# Minibinder variants against a bacterial histidine kinase

The target is a bacterial histidine kinase.

Target sequence: MLKKILIVDDSPVARLILKKCLPQDRDFTFLDAGNGQEGVEIFEKENPDLVFMDLTMPVMNGMQALEIIKKKNNNALVIVVTADIQSKSLMEVAKLGALMVLKKPPTQEKAEKAIRKAEEAFSERGSI

Starting binder: MEEEIAKAFDELRIAIAERMIRENGHYNMDDVIDAKYETMIRVLPLPTPEEQIAAIKRTIKGLQ

Predicted structure:
């Protein structure tokens, strides 16, 4: 059962907005990180079931963190959150193996869809 | 070749939006991005740029 969610974003307000958009009928435990390096450290120590990775932070920091996380666990579920939806940018994210891209600012509808996609992928990778 | 693949995905975006207009009378950009990204996930692991472009073009034709 998907429970532990890491949110990586340098804006506490953006992290709160995303949390409020997620389905409220789940029993989620949230972990917060303010930058990509902190995100990697928490990922290693806490082994979250899902990561939301903001790329509107300094771009190299978030992209580097995504790459590191996927190298440490190729099955890690990472949803990228970004304002940049150009095909070239999305291709790079896809090559690194992000599950989905969530356009900033998130809406409740899109965050619910993202969670359903993550729940499906989590189910397929292992029994609960 | 990266530029050619990116252009093909831009064409795919337009085709997805046109399909949604034909079927629903409107489109939603977030849903278009989701569908395009799903195609990226399927296509980009293919071994060659030529195979990637061919797969994108087949997807476009399937939407038309």
């Amino acid at each position: 059962m998907l429970k532990k969610i890491l949110i990586v974003d340098d804006s506490p307000v953006a992290r709160l907005i995303l949390k409020k958009c997620l389905p409220q009928d789940r029993d989620f435990t949230f972990l917060d990180a303010g930058n990509g390096q902190e995100g990697v450290e928490i990922f290693e120590k806490e082994n979250p079931d899902l990561v939301f990775m903001d790329l509107t932070m300094p771009v190299m920091n978030g992209m580097q963190a995504l790459e590191i996380i996927k190298k440490k666990n190729n099955n890690a579920l990472v949803i990228v959150v970004t304002a940049d939806i150009q095909s070239k940018s999305l291709m790079e994210v896809a090559k690194l193996g992000a599950l989905m891209v969530l356009k900033k600012p998130p809406t409740q509808e899109k965050a619910e869809k993202a969670i359903r996609k993550a729940e499906e992928a989590f189910s397929e990778r292992g029994s609960i | 070749m990266e530029e050619e693949i990116a252009k093909a995905f831009d064409e795919l975006r337009i085709a997805i939006a046109e399909r949604m207009i034909r079927e629903n009378g409107h489109y939603n950009m977030d849903d278009v991005i989701d569908a395009k990204y799903e195609t990226m996930i399927r296509v980009l692991p293919l071994p060659t740029p030529e195979e990637q472009i061919a797969a994108i073009k087949r997807t476009i034709k399937g939407l038309q």

All structures and outcomes described here are computed predictions, and none has been measured experimentally.

1. Problem: The starting binder receives Ile5→Leu, Asp30→Glu and Tyr37→Ser. Ile5 rests against target Met91 and Asp30 against target Lys110. Tyr37 sits among target Val93, Ala94, Ala98, Met100 and Val101, hydrogen-bonding to the Ala98 backbone. How does the variant fare? Solution: It is predicted to bind far more weakly, with no reliable placement on the target. Serine probably cannot fill the ring's hydrophobic site, though the replacements are not tested separately. The start remains the running best.

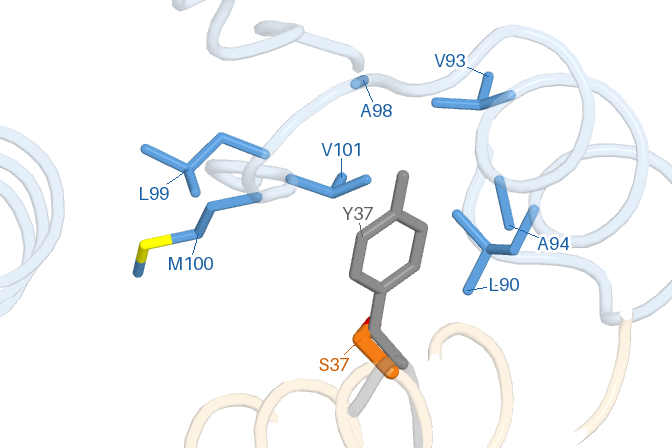
Tyr37→Ser overlaid on the earlier pose, with the old side chain gray, the new one orange, and target residues including Val93, Ala98 and Met100 blue. Throughout, dashed lines are the polar contacts of just the one model drawn; the text counts only contacts that most of the models share.

2. Problem: What follows from Asn28→Gln, Tyr37→Asn, Glu38→Asp and Ile41→Tyr? Loop residue Asn28 grazes target Lys110. On the binder's second helix, Tyr37 fills its hydrophobic site, Glu38 forms a salt bridge with target Lys117, and Ile41 touches target Ala94. Solution: The set is predicted to be strongly deleterious, and no dependable complex emerges. Loss of the aromatic ring at 37 is again a plausible cause.

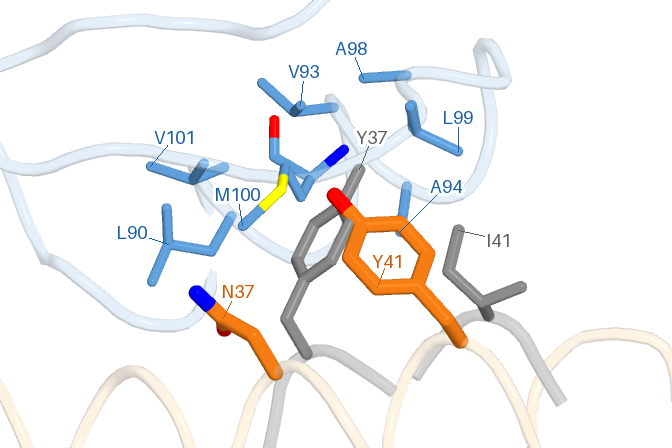
Tyr37→Asn and Ile41→Tyr beside target Ala94, Ala98 and Met100.

3. Problem: Binder Met40, on the second helix, lies against target Ser87, Leu90 and Met91, while binder Glu4 and Ile56 make no lasting contact. What do Glu4→Ile, Met40→Ala and Ile56→Val do? Solution: They are predicted to destabilize the complex greatly. Ala40 only brushes target Ala94, suggesting a gap where methionine lay. Binder Asp10 gains a backbone hydrogen bond with target Ser87, but Asp31 loses target Lys113 and Ile41 loses target Ala94.

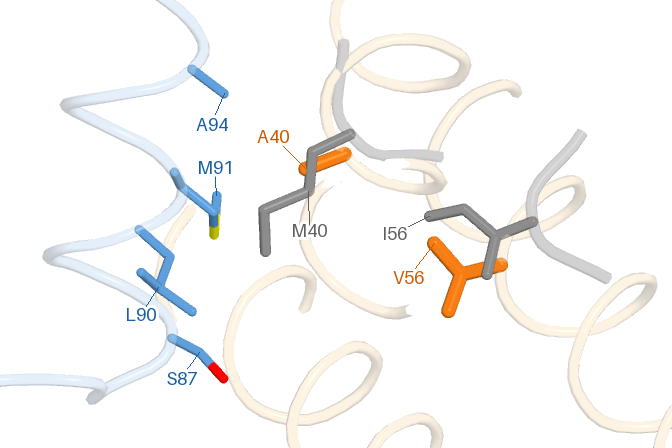
Met40→Ala and Ile56→Val, with target Ser87, Leu90, Met91 and Ala94.

4. Problem: Asp30→Gln changes a neighbor of target Lys110, and Tyr37→Trp enlarges the ring bonded to target Ala98. What is the effect? Solution: The pair is predicted to be roughly neutral and is not kept. Trp37 occupies the same site and hydrogen-bonds to the target Leu99 backbone, while Gln30 bonds to the backbone of target Val101 and Lys103. Binder Met29 also gains contacts, but Asp31 loses target Lys113 and Ile41 loses target Ala94, so gains and losses may cancel.

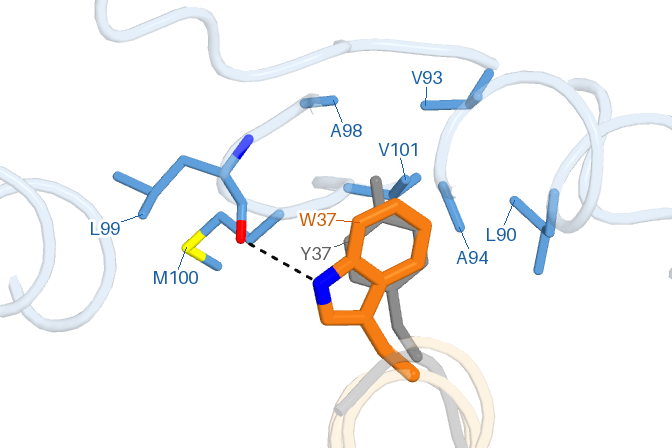
Tyr37→Trp among target Val93, Ala98, Leu99 and Val101.

5. Problem: Ala17, on the binder's first helix, has no stable target contact, and Asn28 skims target Lys110. How do Ala17→Lys and Asn28→Asp affect the design? Solution: The variant is predicted to bind much worse and cannot be placed with confidence. The sparse contacts at these positions do not explain why.

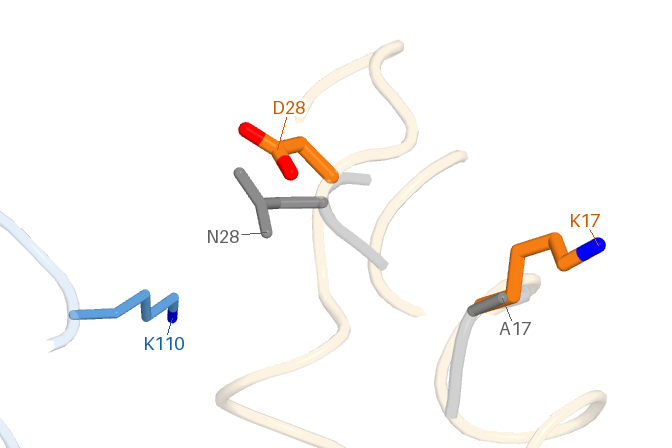
Ala17→Lys and Asn28→Asp overlaid on the earlier pose, with target Lys110.

6. Problem: Consider Ala6→Gly, Phe9→Val, Ile33→Phe and Tyr37→Ala. Ala6 grazes target Ser87 and Met91, Phe9 leans on that methionine, Ile33 meets target Ile85, and Tyr37 covers the site around target Val93. What happens? Solution: Far weaker binding is predicted, without a credible bound arrangement. Removing two interface rings probably costs hydrophobic contact, and glycine may loosen the first helix.

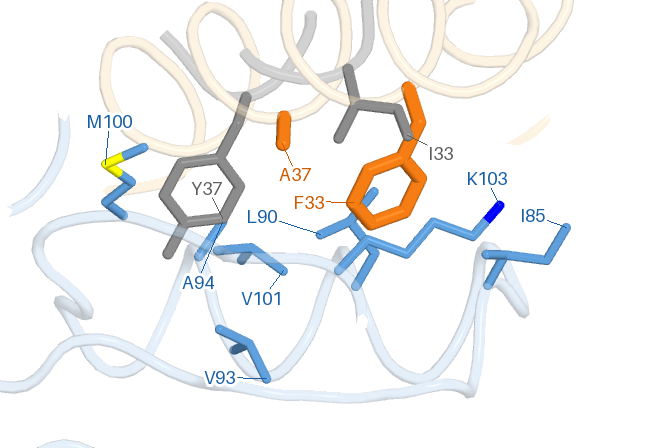
Tyr37→Ala and Ile33→Phe near target Ile85, Val93 and Val101.

7. Problem: A variant combines Ala6→Glu, Asn28→Asp, Met29→Glu and Ile33→Val. Ala6 lightly touches target Ser87 and Met91, Asn28 grazes target Lys110, Met29 has no steady partner, and Ile33 rests on target Ile85. How does it compare? Solution: It is predicted to bind more tightly and becomes the running best. Glu6 lies against target Lys88 and Met91, and Glu29 and Val33 both meet target Ile85, although binder Glu3 loses its salt bridge to Lys88. Added negative charge may suit this lysine-rich surface, but no single replacement can be credited.

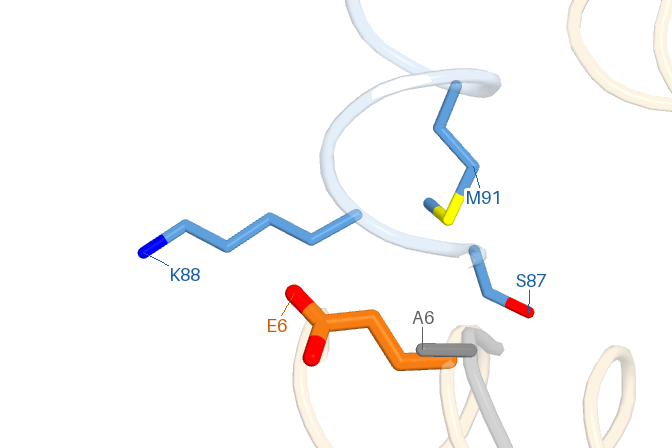
Ala6→Glu beside target Ser87, Lys88 and Met91.

8. Problem: Binder Asp34 pairs with target Lys113, Met40 spans target Ser87, Leu90 and Met91, and Leu44 also touches Met91. What comes of Asp34→Ala, Met40→Val and Leu44→Val? Solution: These replacements are predicted to be highly deleterious. Both valines still reach target Met91, but the Lys113 bridge from position 34 disappears, as does the one from binder Glu2 to target Lys95. Lost charge pairing and valine's low helix propensity may both contribute.

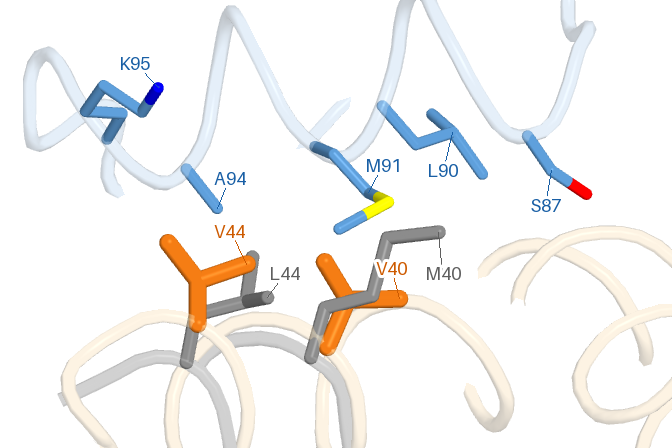
Met40→Val and Leu44→Val with target Leu90, Met91 and Lys95.

9. Problem: What about Glu6→Asp, Asp30→Ser, Tyr37→Phe and Glu38→Met? On the target, Glu6 touches Lys88 and Met91, Asp30 pairs with Lys103 and touches Lys110, Tyr37 bonds to the Ala98 backbone, and Glu38 pairs with Lys117. Solution: The variant is predicted to bind worse. Phe37 stays in the hydrophobic site but lacks the bonding hydroxyl, and neither Ser30 nor Met38 can form a salt bridge. These polar losses are the likely cost.

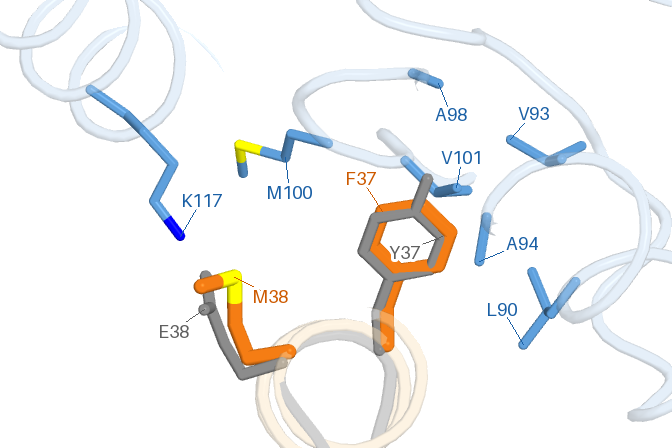
Tyr37→Phe and Glu38→Met with target Ala98, Met100 and Lys117.

10. Problem: Binder Met1 makes no lasting contact, Glu6 meets target Lys88 and Met91, and Ile41 rests on target Ala94. What do Met1→Pro, Glu6→Ala and Ile41→Gln bring? Solution: They are predicted to stabilize the complex, and all enter the running best. Ala6 still touches target Lys88, while Gln41 hydrogen-bonds to the backbone of target Ala98 and Leu99. An amide that satisfies this loop's polar groups is a plausible reason, though its effect is not isolated.

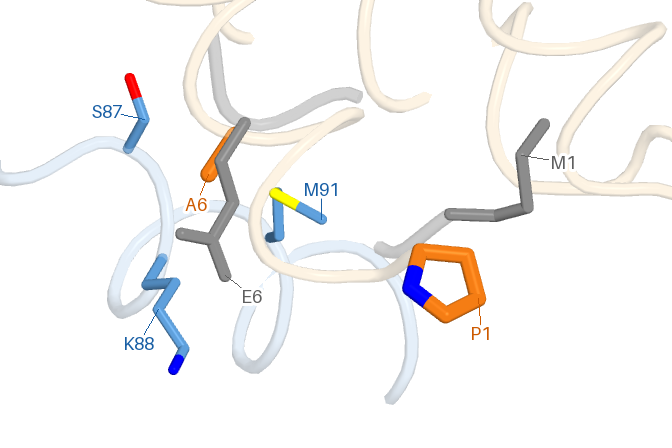
Glu6→Ala and Met1→Pro, with target Ser87, Lys88 and Met91.

11. Problem: Take Ala6→Asn, Asp10→Ile, Tyr37→Gly and Gln41→Met. Ala6 touches target Lys88, Asp10 hydrogen-bonds to target Ser87, and Tyr37 and Gln41 both bond to the target loop at Ala98. What results? Solution: The variant is predicted to bind far more weakly, and its position on the target is uncertain. The likely cause is losing the ring along with several hydrogen-bonding groups.

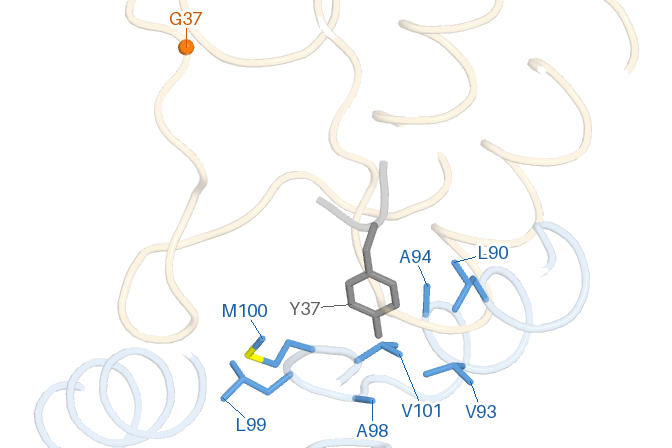
Tyr37→Gly overlaid on the earlier pose, with target Val93, Ala98 and Met100.

12. Problem: Binder Glu29 touches target Ile85, Asp30 lies against target Lys103 and Lys110, Asp31 pairs with target Lys110 and Lys113, and Asp34 also pairs with Lys113. How do Glu29→Arg, Asp30→Ala, Asp31→Ala and Asp34→Asn fare? Solution: The combination is predicted to destabilize the complex severely. The salt bridges from 31 and 34 vanish, and Arg29 puts positive charge beside target Lys103. These lysines appear to need acidic partners.

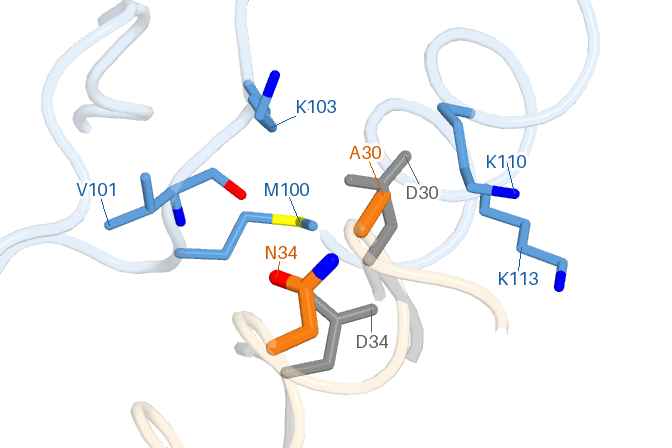
Asp30→Ala and Asp34→Asn near target Lys103, Lys110 and Lys113.

13. Problem: Asp31→Gln alters the partner of target Lys110 and Lys113, and Val33→Trp alters a contact with target Ile85. What is expected? Solution: Much worse binding is predicted. Trp33 reaches target Leu90 as well as Ile85, but Gln31 only skims target Lys113, and binder Asp28 loses its bridge to Lys110. Lost charge pairs or awkward bulk may outweigh a new bridge from binder Glu29 to target Lys103.

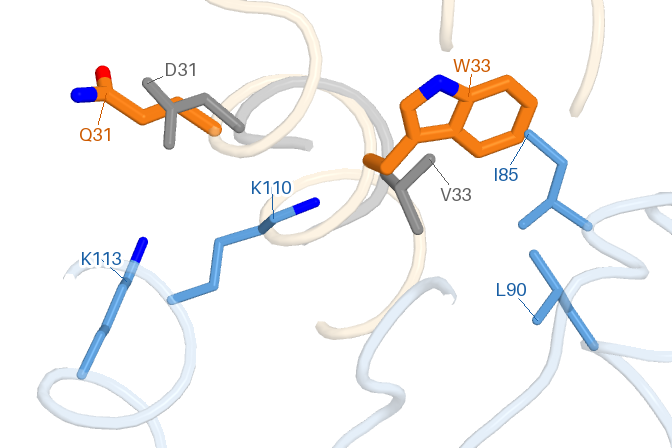
Val33→Trp and Asp31→Gln with target Ile85, Leu90, Lys110 and Lys113.

14. Problem: Binder Val33 sits against target Ile85, and Leu44 against target Met91 and Lys95. What is the effect of Val33→Met with Leu44→Trp? Solution: The pair is predicted to be strongly deleterious. Yet both positions keep their partners, Met33 adds target Val101, and Trp44 touches target Ala94 and bonds to its backbone. The contacts leave this outcome unexplained.

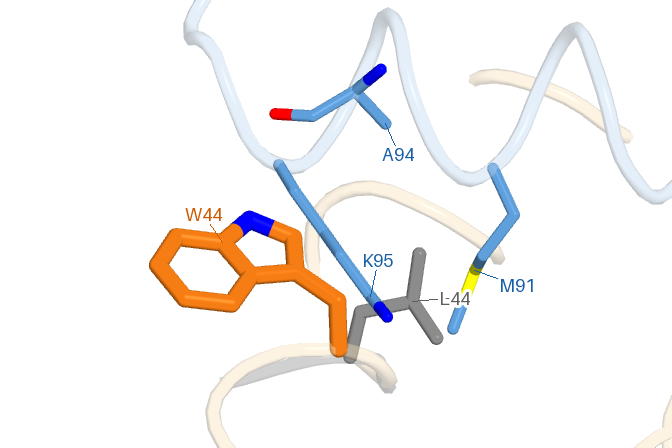
Leu44→Trp beside target Met91, Ala94 and Lys95.

15. Problem: How does the design respond to Asp30→Thr and Asp34→Tyr? Asp30 touches target Lys103 and Lys110, and Asp34 forms a salt bridge with target Lys113. Solution: It is predicted to bind more weakly. Thr30 retains only Lys110, while Tyr34 lies along target Met100, Lys113 and Lys117, hydrogen-bonding to the last. These contacts, and a restored bridge from binder Glu3 to target Lys88, apparently do not repay the lost negative charge.

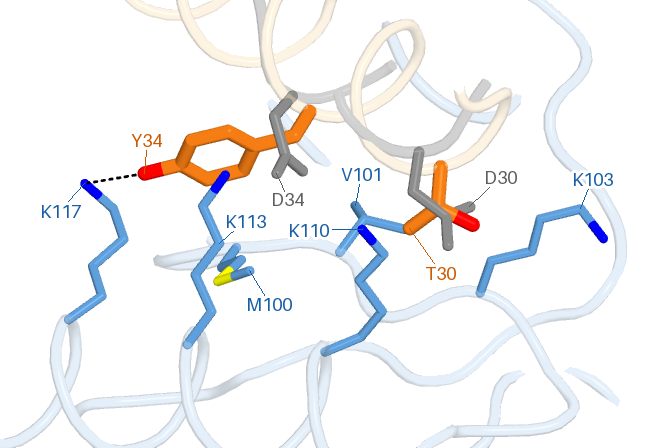
Asp34→Tyr and Asp30→Thr with target Met100, Lys110, Lys113 and Lys117.

16. Problem: Neither Ala17, on the binder's first helix, nor Glu51, on its third, touches the target consistently. What do Ala17→Lys and Glu51→Leu do? Solution: Together they are predicted to be beneficial, giving a new running best. Neither new side chain makes steady target contact, so any explanation is probably indirect. Ala17→Lys also appears in the poorly ranked variant 5, which suggests that the surrounding sequence matters.

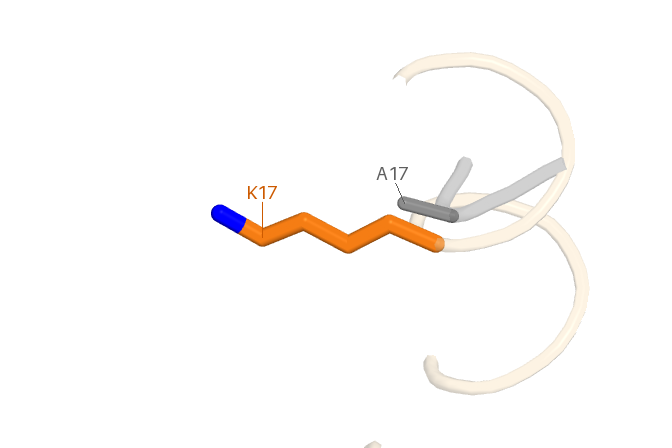
Ala17→Lys, with no target residue near enough to be drawn.

17. Problem: A variant carries Phe9→Gln, Asp28→Trp and Leu44→Ile. Phe9 and Leu44 both touch target Met91, Leu44 also meets target Lys95, and Asp28 pairs with target Lys110 near the like-charged Glu109. How does it rank? Solution: It is predicted to bind far worse, with no trustworthy model of the complex. Poorer cover of Met91 and loss of the loop's salt bridge are possible reasons.

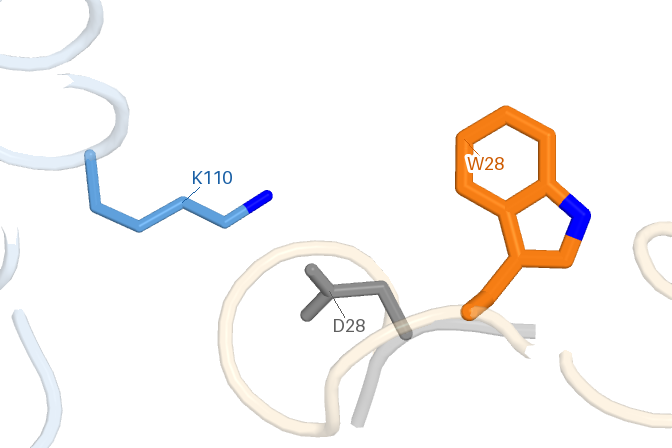
Asp28→Trp overlaid on the earlier pose, with target Lys110.

18. Problem: Binder Val33 meets target Ile85, Glu38 pairs with target Lys117, and Met40 covers target Ser87, Leu90 and Met91. What follows from Val33→Leu, Glu38→Trp and Met40→Lys? Solution: They are predicted to destabilize the complex greatly, leaving no reliable binding mode. Lys40 would probably put charge on a largely nonpolar patch, and Trp38 cannot keep the salt bridge.

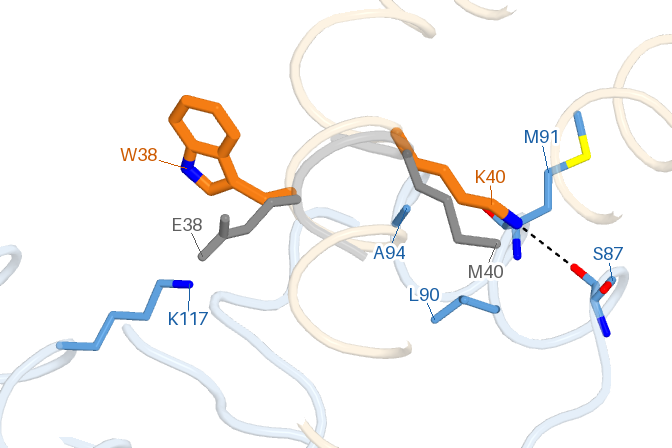
Met40→Lys and Glu38→Trp with target Leu90, Met91 and Lys117.

The best design overall is variant 16, which is predicted to bind far more tightly than the start. It carries Met1→Pro, Ala17→Lys, Asn28→Asp, Met29→Glu, Ile33→Val, Ile41→Gln and Glu51→Leu.

Final binder: PEEEIAKAFDELRIAIKERMIRENGHYDEDDVVDAKYETMQRVLPLPTPELQIAAIKRTIKGLQ

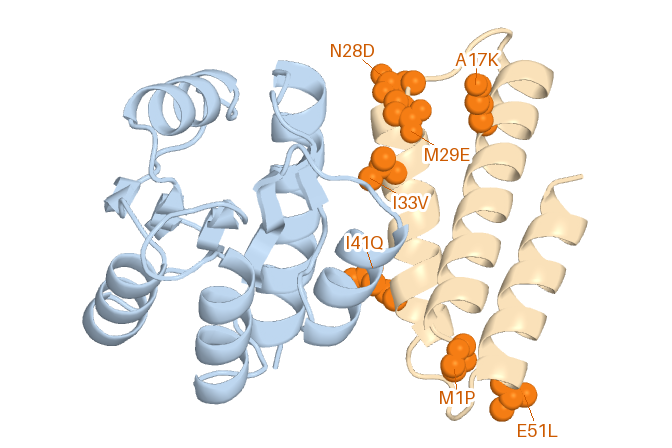
The final complex, with the target pale blue, the binder pale orange, and side chains that differ from the start as orange spheres.

The predictions favor an interface carried mainly by the binder's second helix, although each preference is inferred from replacements made in groups. Position 37 calls for an aromatic ring that also donates a hydrogen bond: tyrosine covers target Val93, Ala94, Met100 and Val101 while bonding to the Ala98 backbone, and tryptophan appears tolerated. Glutamine at 41 adds bonds to the same target loop. Nonpolar Met40 and Leu44, with Ile5 and Phe9 from the first helix, surround target Met91, and a compact valine at 33 suits target Ile85.

Around this core, the predictions favor acidic binder residues at 28, 30, 31, 34 and 38, facing target Lys103, Lys110, Lys113 and Lys117, along with hydrogen bonds from Asp10 and Lys36 to target Ser87. They disfavor small residues at 37, short or charged ones at 40, and stripping charge from the acidic patch. Extra bulk at 33 and 44 also accompanies weaker predicted binding, even where it adds contacts.